Shaping a minibinder against spermidine N(1)-acetyltransferase

This site on spermidine N(1)-acetyltransferase from Bacillota mixes aromatic and aliphatic side chains with charged ones and with both ends of the protein chain. A binder has to cover the greasy parts without leaving polar groups stranded away from water.

Target sequence: MYELRELQKEDILAINNWRKNIELIECLGAPFRYINLDVEYKWYENYLNNRQSNIRCAVVESNKKEIIKGLVSLTNINFINQSAVFHIMIGDDENRGKGIGYFATTELLNHAFNDINLNRIELTVLETNTRAIRLYERVGFKIEGTKRNSVYKNGEFVNMILMGILKEEYLK

Starting binder, 81 residues: SRLERVLRDLERAGERAEQGDKSGLTPEQIRDLLELARELREAGPAASAEKRELERGLRYYEGHNPDKAEAAEEARRILRQ

Co-folded model of the target and the binder:
């Protein structure tokens, strides 16, 4: 079984190591960057100072809760618009294909809609990441547009797909 | 309890899927799952924690068994009636 817990300081080393994985970074909108632990710990400190508008969770196996398998987040939480932005990063290639992404996505959306009463969650995903797009469509995300040439990857500008989900569409 | 048994069945089906056995739940396990969903629905708000726990188990199972998800989808539908 999987579960979510809040991101903790001990997770930061694993997350930093994931950023060294070129195959993982190629699936994400962010460029590859050399990022040391000092930078990563500052990112973590910034999260701690901004928890009112950010939720960051580790997805773990219930019997190995100390070992982070993925980082799943809501950012830009707006309680007037009842909206947020969703992010996910699943570490290590061996953890892919094991339903961790689906579980982490659906579990955090359940929290967003049913615990903190949000109504709309959005994300962006590389146009070429067809596996992630299919996963998001299974959850109930709908394509809302294409952000043309919005990221630079491997010497080329590529498109991001904007997707959104409403509370009433979640796992329907 | 029935809840504990159903949760164990969902977990083991997910674990088997990781090892290449994507057969999902047996017909008996599906019947047990759907009966539990009906019991929890009928129990109303008093079973809120149990409904949430079952739904989490369903999401775990669905992530591992995307092509065998119909029983889990039906159980969720029952819970939400």
């Amino acid at each position: 079984m999987y579960e979510l817990r809040e991101l903790q300081k001990e997770d930061i080393l694993a997350i930093n190591n994931w950023r060294k994985n070129i195959e993982l970074i190629e699936c994400l909108g962010a460029p590859f960057r050399y990022i040391n632990l000092d930078v990563e710990y500052k990112w973590y400190e910034n999260y701690l100072n901004n928890r009112q508008s950010n939720i960051r969770c580790a997805v773990v196996e219930s019997n190995k809760k100390e070992i982070i398998k993925g980082l799943v987040s809501l950012t830009n939480i707006n309680f007037i618009n009842q909206s947020a932005v969703f992010h996910i990063m699943i570490g290590d290639d061996e953890n892919r294909g094991k339903g961790i992404g689906y579980f982490a996505t659906t579990e955090l959306l359940n929290h967003a809609f049913n615990d903190i009463n949000l109504n709309r969650i959005e994300l962006t995903v590389l146009e070429t990441n067809t596996r992630a797009i299919r996963l998001y469509e299974r959850v109930g995300f709908k394509i809302e547009g294409t952000k043309r040439n919005s990221v630079y990857k491997n010497g080329e500008f590529v498109n991001m797909i904007l997707m959104g989900i409403l509370k009433e569409e979640y796992l329907k | 309890s029935r809840l504990e048994r159903v949760l164990r069945d969902l977990e083991r089906a997910g674990e088997r899927a990781e090892q290449g056995d994507k057969s999902g739940l047996t017909p008996e396990q599906i019947r047990d799952l759907l009966e539990l969903a009906r019991e929890l629905r009928e129990a109303g708000p008093a079973a809120s924690a149990e409904k949430r726990e079952l739904e989490r188990g369903l999401r775990y199972y669905e992530g591992h068994n995307p092509d065998k998800a119909e029983a889990a989808e039906e159980a969720r539908r029952i819970l939400r009636q």

All structures and outcomes here are model predictions, and none comes from an experiment.

The binder's third helix initially supplies most of the interface, meeting the target around Tyr2, Tyr102 and Phe103, with its first and fourth helices at the edges. Each trial is compared with the parent sequence, meaning the best design so far.

The first trial, R59F, gives weaker predicted binding. Binder Arg59, in the third helix, forms a salt bridge with target Glu107 and lies against Thr106, Asn110 and Leu171. The phenylalanine cannot pair with an acid, and it meets target Tyr102 and Arg138 instead, with the binder docked differently. The parent sequence stays.

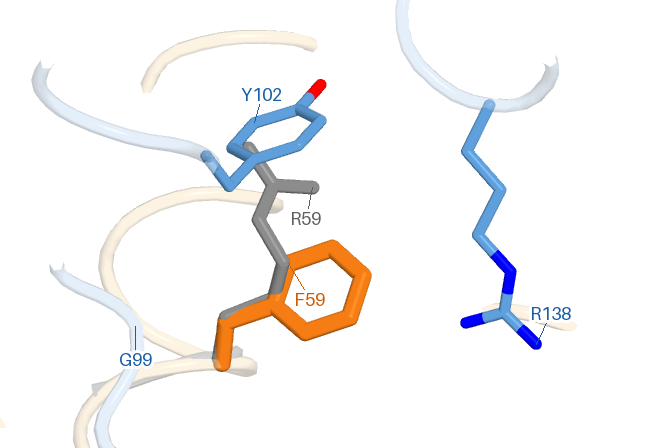
R59F near target Gly99, Tyr102 and Arg138, with the old binder laid onto the new pose; in close-ups the old side chain is gray, the new one orange and target residues blue. In every panel, a dashed line is a polar contact in that particular model; the description keeps to bonds found in a majority of the models.

Variant Y60H has far lower predicted affinity. Binder Tyr60 rests against target Met1, Tyr2 and Phe103, and with histidine the model finds no reliable placement for the binder. A smaller, more polar ring probably covers this largely hydrophobic patch poorly.

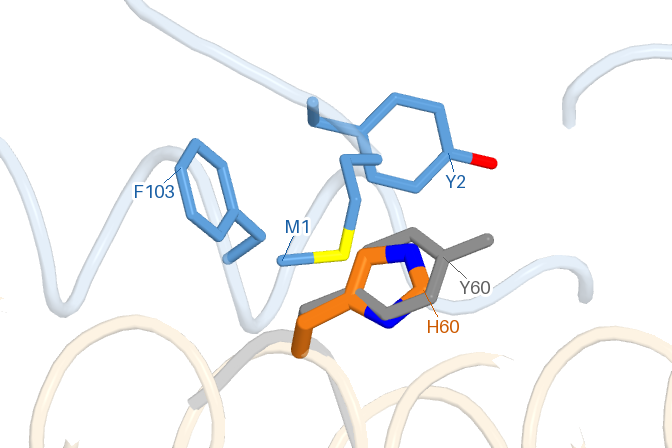
Y60H with target Met1, Tyr2 and Phe103.

When introduced into this binder, R52A is predicted to impair binding severely. Binder Arg52, also in the third helix, pairs with target Asp115, and with alanine the docking becomes uncertain. The arginine's charge or reach may help position this end of the helix.

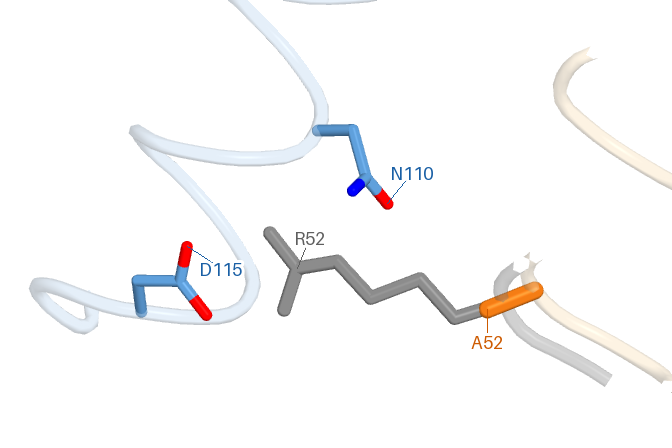
R52A with target Asn110 and Asp115.

With E11W and Y60F together, modelled binding falls sharply. Binder Glu11, in the first helix, touches target Met1 and hydrogen bonds to its backbone. Tryptophan puts a bulky ring there, while phenylalanine removes the hydroxyl of binder Tyr60. No dependable complex emerges, and the two effects cannot be separated.

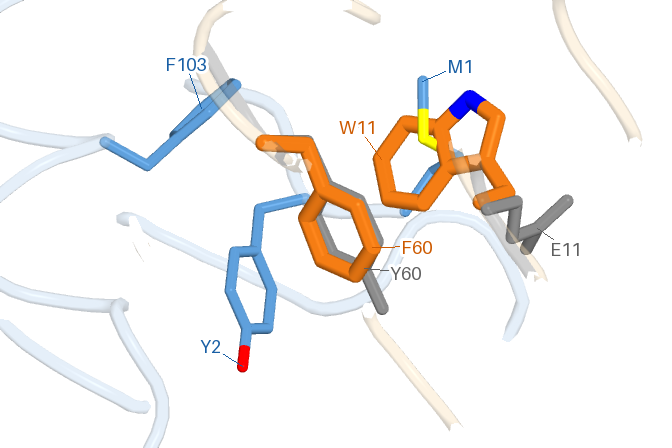
Y60F and E11W near target Met1, Tyr2 and Phe103, with the variant laid onto the earlier design's pose.

Given E55Q, the binder is expected to bind far better. Neither side chain at this third-helix position touches the target steadily. Elsewhere, binder Arg59 gains contact with target Phe103 and a hydrogen bond to the backbone of Lys172, binder Arg76 moves close to Lys172, and both leave Leu171. Removing a negative charge may act indirectly, but the contacts do not explain so large a gain. This variant becomes the parent sequence.

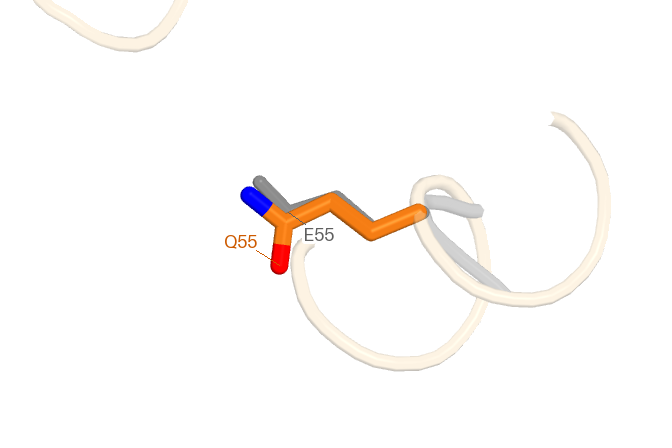
E55Q, with no target residue close enough to draw.

Variant E11Y is predicted to be strongly affinity-lowering. The contacts of binder Glu11 with target Met1 give way to an uncertain docking. As with tryptophan, a large ring may be hard to accommodate beside the start of the target chain.

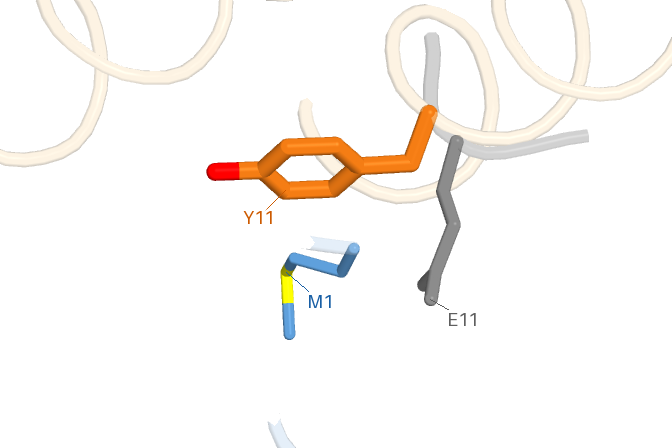
E11Y with target Met1.

Evaluating E62L suggests much poorer binding. Leucine still lies against target Tyr102, and the backbone hydrogen bond with target Arg138 survives, but the hydrogen bond from binder Glu62 to Tyr102 is gone. Binder Arg59 and Arg76 also leave target Lys172. Nonpolar contact seems a poor substitute for a carboxylate that can accept a bond from the tyrosine hydroxyl.

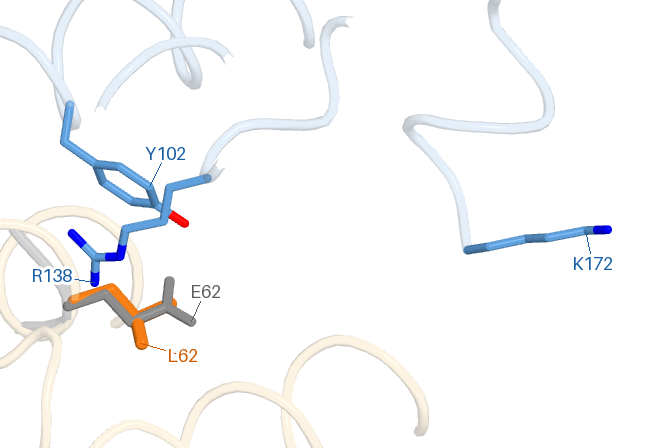
E62L with target Tyr102, Arg138 and Lys172.

Variant R76E has lower predicted affinity. Binder Arg76, in the fourth helix, touches target Lys172 despite their like charges, so an acid might look attractive. Yet glutamate makes no steady contact, and binder Arg59 loses its bond to the Lys172 backbone. The arginine's reach may matter more than the repulsion.

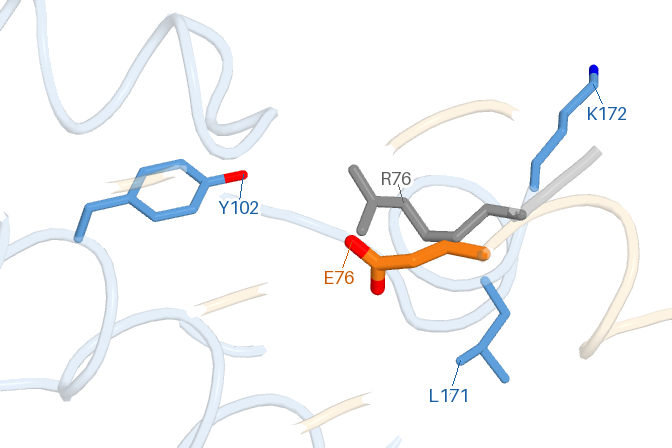
R76E with target Tyr102, Leu171 and Lys172.

Introduced together, R52F and E62V greatly impair predicted binding. They remove the groups that bond with target Asp115 and Tyr102, and the binder has no clear placement. Either could be responsible, since both positions have already fared badly with a nonpolar residue.

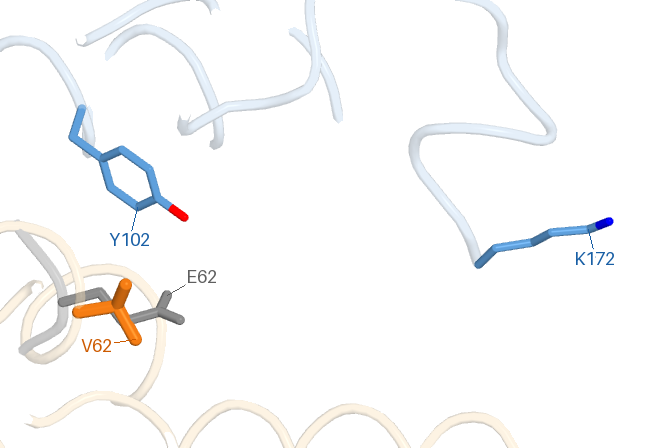
E62V with target Tyr102 and Lys172.

With R59F on the parent sequence that now carries Gln55, modelled binding rises. Binder Arg59 gives up its salt bridge with target Glu107 and its bond to Lys172, and the ring settles against target Phe103, Thr106, Glu107 and Leu171. Binder Arg52 switches from target Asp115 to Glu107, perhaps compensating, and binder Arg76 returns to Leu171. In the first trial the same ring lay elsewhere, so its value appears to depend on the surrounding sequence and on reaching this mostly nonpolar patch. The change is carried forward.

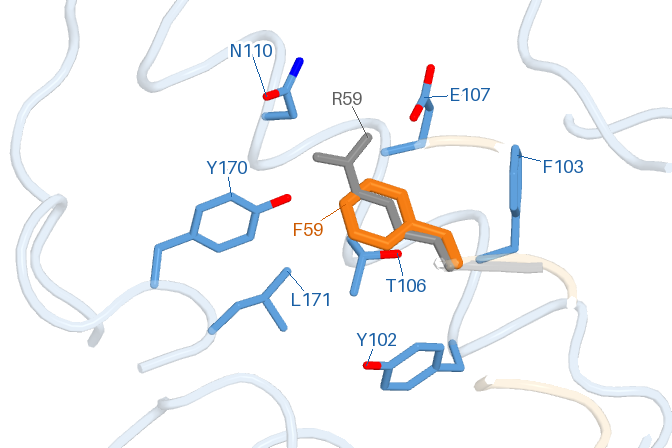
R59F with target Tyr102, Phe103, Thr106, Glu107, Asn110, Tyr170 and Leu171.

If given R80E, the binder is expected to bind far worse. Binder Arg80, in the fourth helix, sits near the like charge of target Lys172, but glutamate does not pair with that lysine. The binder docks differently, and the acid only grazes target Arg138. Charge matching alone again proves a poor guide.

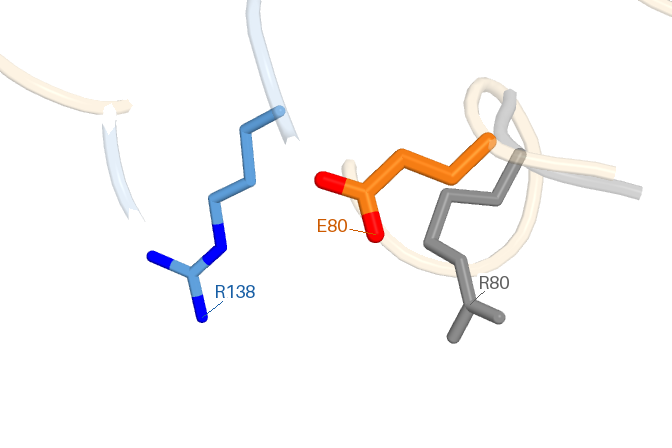
R80E near target Arg138, with the old binder laid onto the new pose.

Variant I30V is predicted to be roughly affinity-preserving. Neither side chain at this second-helix position has steady target contact, so losing a methyl group plausibly matters little. The parent sequence keeps isoleucine.

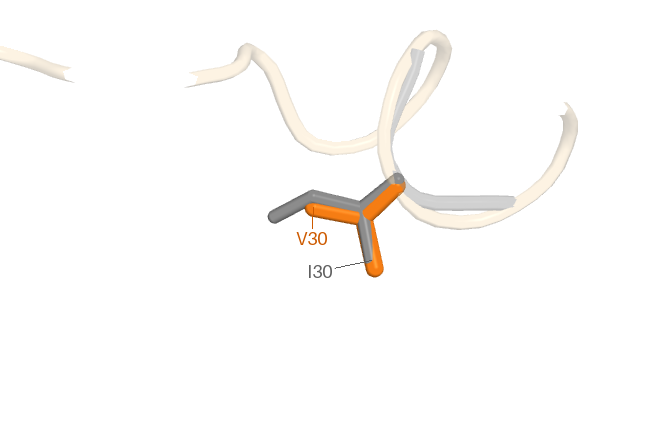
I30V, with no target residue close enough to draw.

Modelling K68D suggests much poorer binding. Binder Lys68 lies in a loop without steady target contact, yet aspartate leaves the docking unresolved. The contacts offer no explanation.

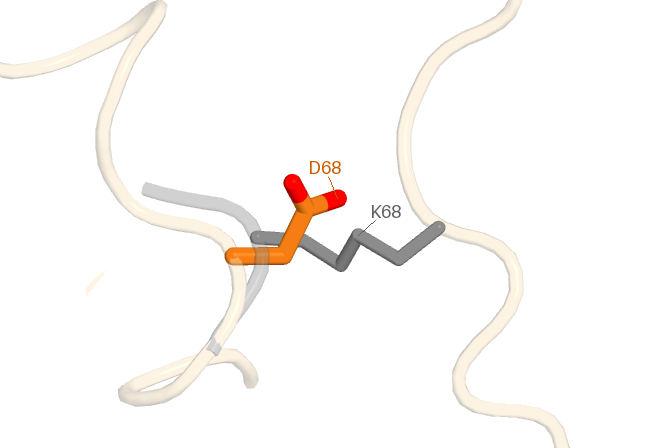
K68D, with the variant laid onto the earlier design's pose and no target residue close enough to draw.

The variant with G63M and A69F has far lower predicted affinity. Binder Gly63 brushes target Gly99 and Tyr102, and binder Ala69 brushes target Arg138. With both enlarged, no reliable complex forms in the model. Crowding is plausible, though neither change is tested alone.

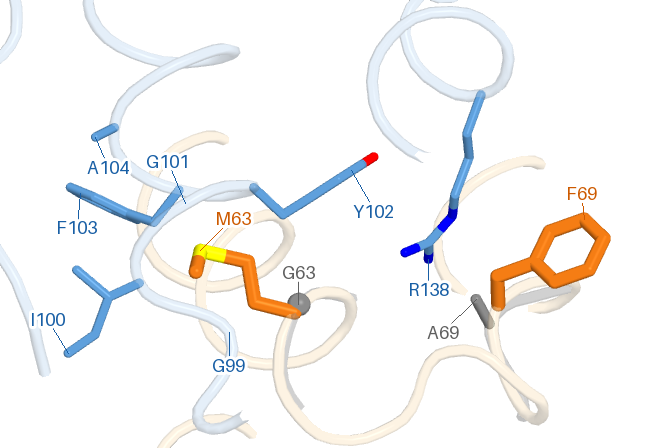
G63M and A69F near target Gly99 through Ala104 and Arg138, with the variant laid onto the earlier design's pose.

When introduced, Y60N is predicted to impair binding severely. Binder Tyr60 covers target Met1 and Tyr2 in this parent sequence, and asparagine leaves the placement uncertain. Like histidine, it is probably too small and polar for that surface.

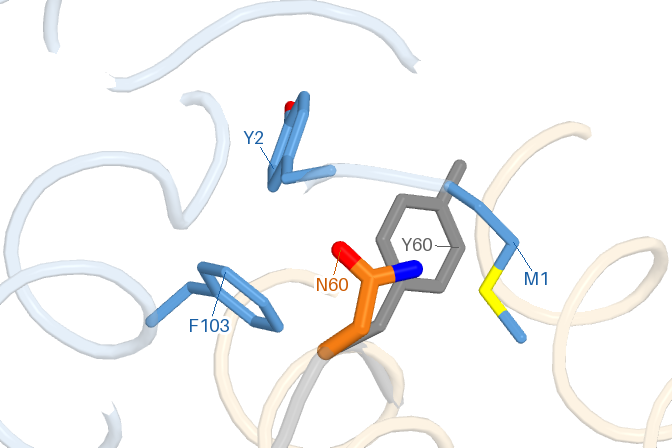
Y60N near target Met1, Tyr2 and Phe103, with the variant laid onto the earlier design's pose.

With G57A and H64F, both in the third helix, modelled binding goes up. Binder Ala57 only skims target Met1, as glycine does, though alanine generally steadies a helix. Binder His64 hydrogen bonds to target Tyr2 and the Lys98 backbone, whereas Phe64 nestles against target Tyr2, Arg96, Gly99 and Ile100. Binder Glu18 gains contact with Tyr2 and a salt bridge to Arg96, while binder Glu11 loses its bond to Met1. Nonpolar burial may outweigh the lost hydrogen bonds, but the credit belongs to the pair, and both changes enter the parent sequence.

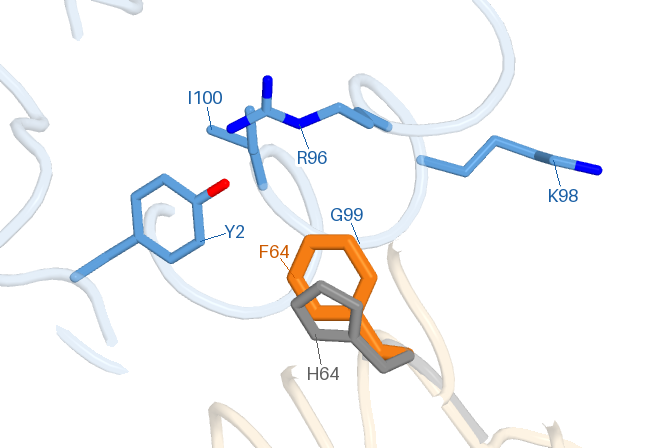
H64F with target Tyr2, Arg96, Lys98, Gly99 and Ile100.

Given R52A and R80A, the binder is expected to bind far worse. Binder Arg52 now only grazes target Asn110, while binder Arg80 lies against target Tyr170 and hydrogen bonds to its backbone. Neither alanine keeps steady contact, and the binder shifts. Losing Arg80 could explain this, but R52A alone is also damaging in an earlier trial.

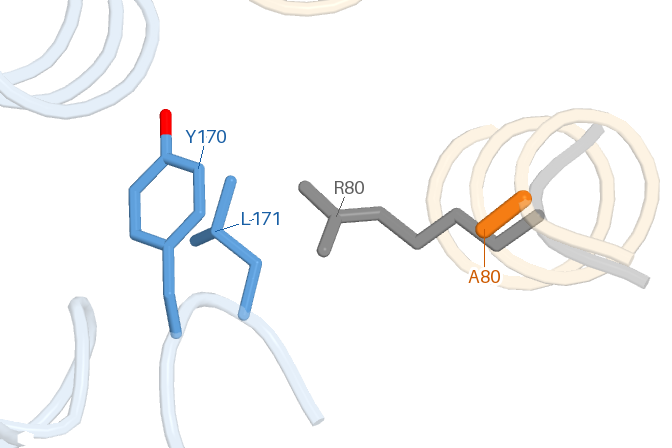
R80A with target Tyr170 and Leu171.

Variant R56N is predicted to be strongly affinity-lowering. Binder Arg56 stretches along target Phe103 and forms a salt bridge with Glu107. Short, neutral asparagine probably can do neither job, and the docking becomes uncertain.

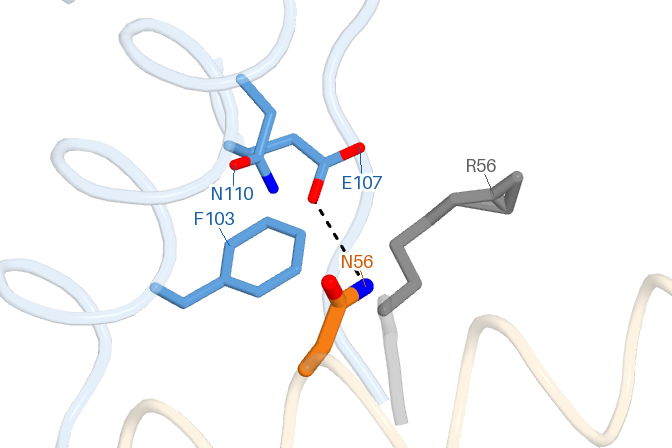
R56N with target Phe103, Glu107 and Asn110.

The best design carries E55Q, G57A, R59F and H64F. It is predicted to bind far better than the starting binder, and the model is confident of its interface.

Final sequence: SRLERVLRDLERAGERAEQGDKSGLTPEQIRDLLELARELREAGPAASAEKRELQRALFYYEGFNPDKAEAAEEARRILRQ

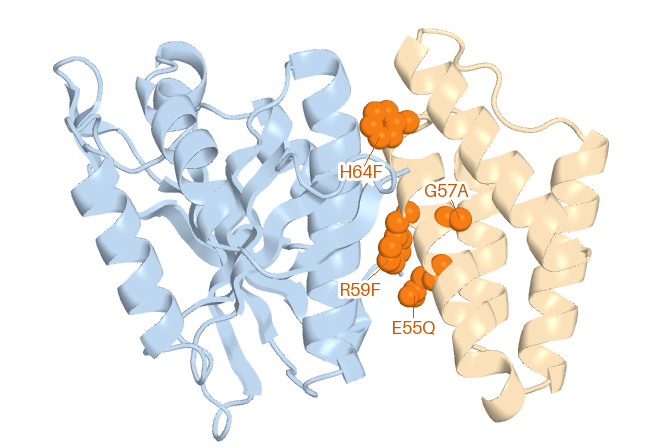
The final complex, with the target pale blue, the binder pale orange and side chains that differ from the start as orange spheres.

For this target, the predictions favor a third helix with an aromatic face. Binder Tyr60 covers target Met1, Tyr2 and Phe103. Binder Phe59 sits by target Phe103 and Leu171, a benefit seen only with Gln55 present. Binder Phe64, introduced with Ala57, lies between target Tyr2 and Ile100.

Around these rings, they favor long polar side chains: binder Arg56 for target Glu107, binder Glu62 for target Tyr102, and binder Arg76 and Arg80 for the backbone of target Leu171 and Tyr170. Binder Glu18 also engages target Tyr2 and Arg96, though no trial changes it. Binder Arg52 and Lys68 are worth keeping despite little or no final contact.

On the binder, the predictions argue against smaller polar residues at 56 and 60, nonpolar ones at 52 and 62, large rings at 11, enlarging 63 and 69 together, and acids at 68, 76 or 80, even where a nearby target lysine seems to invite one.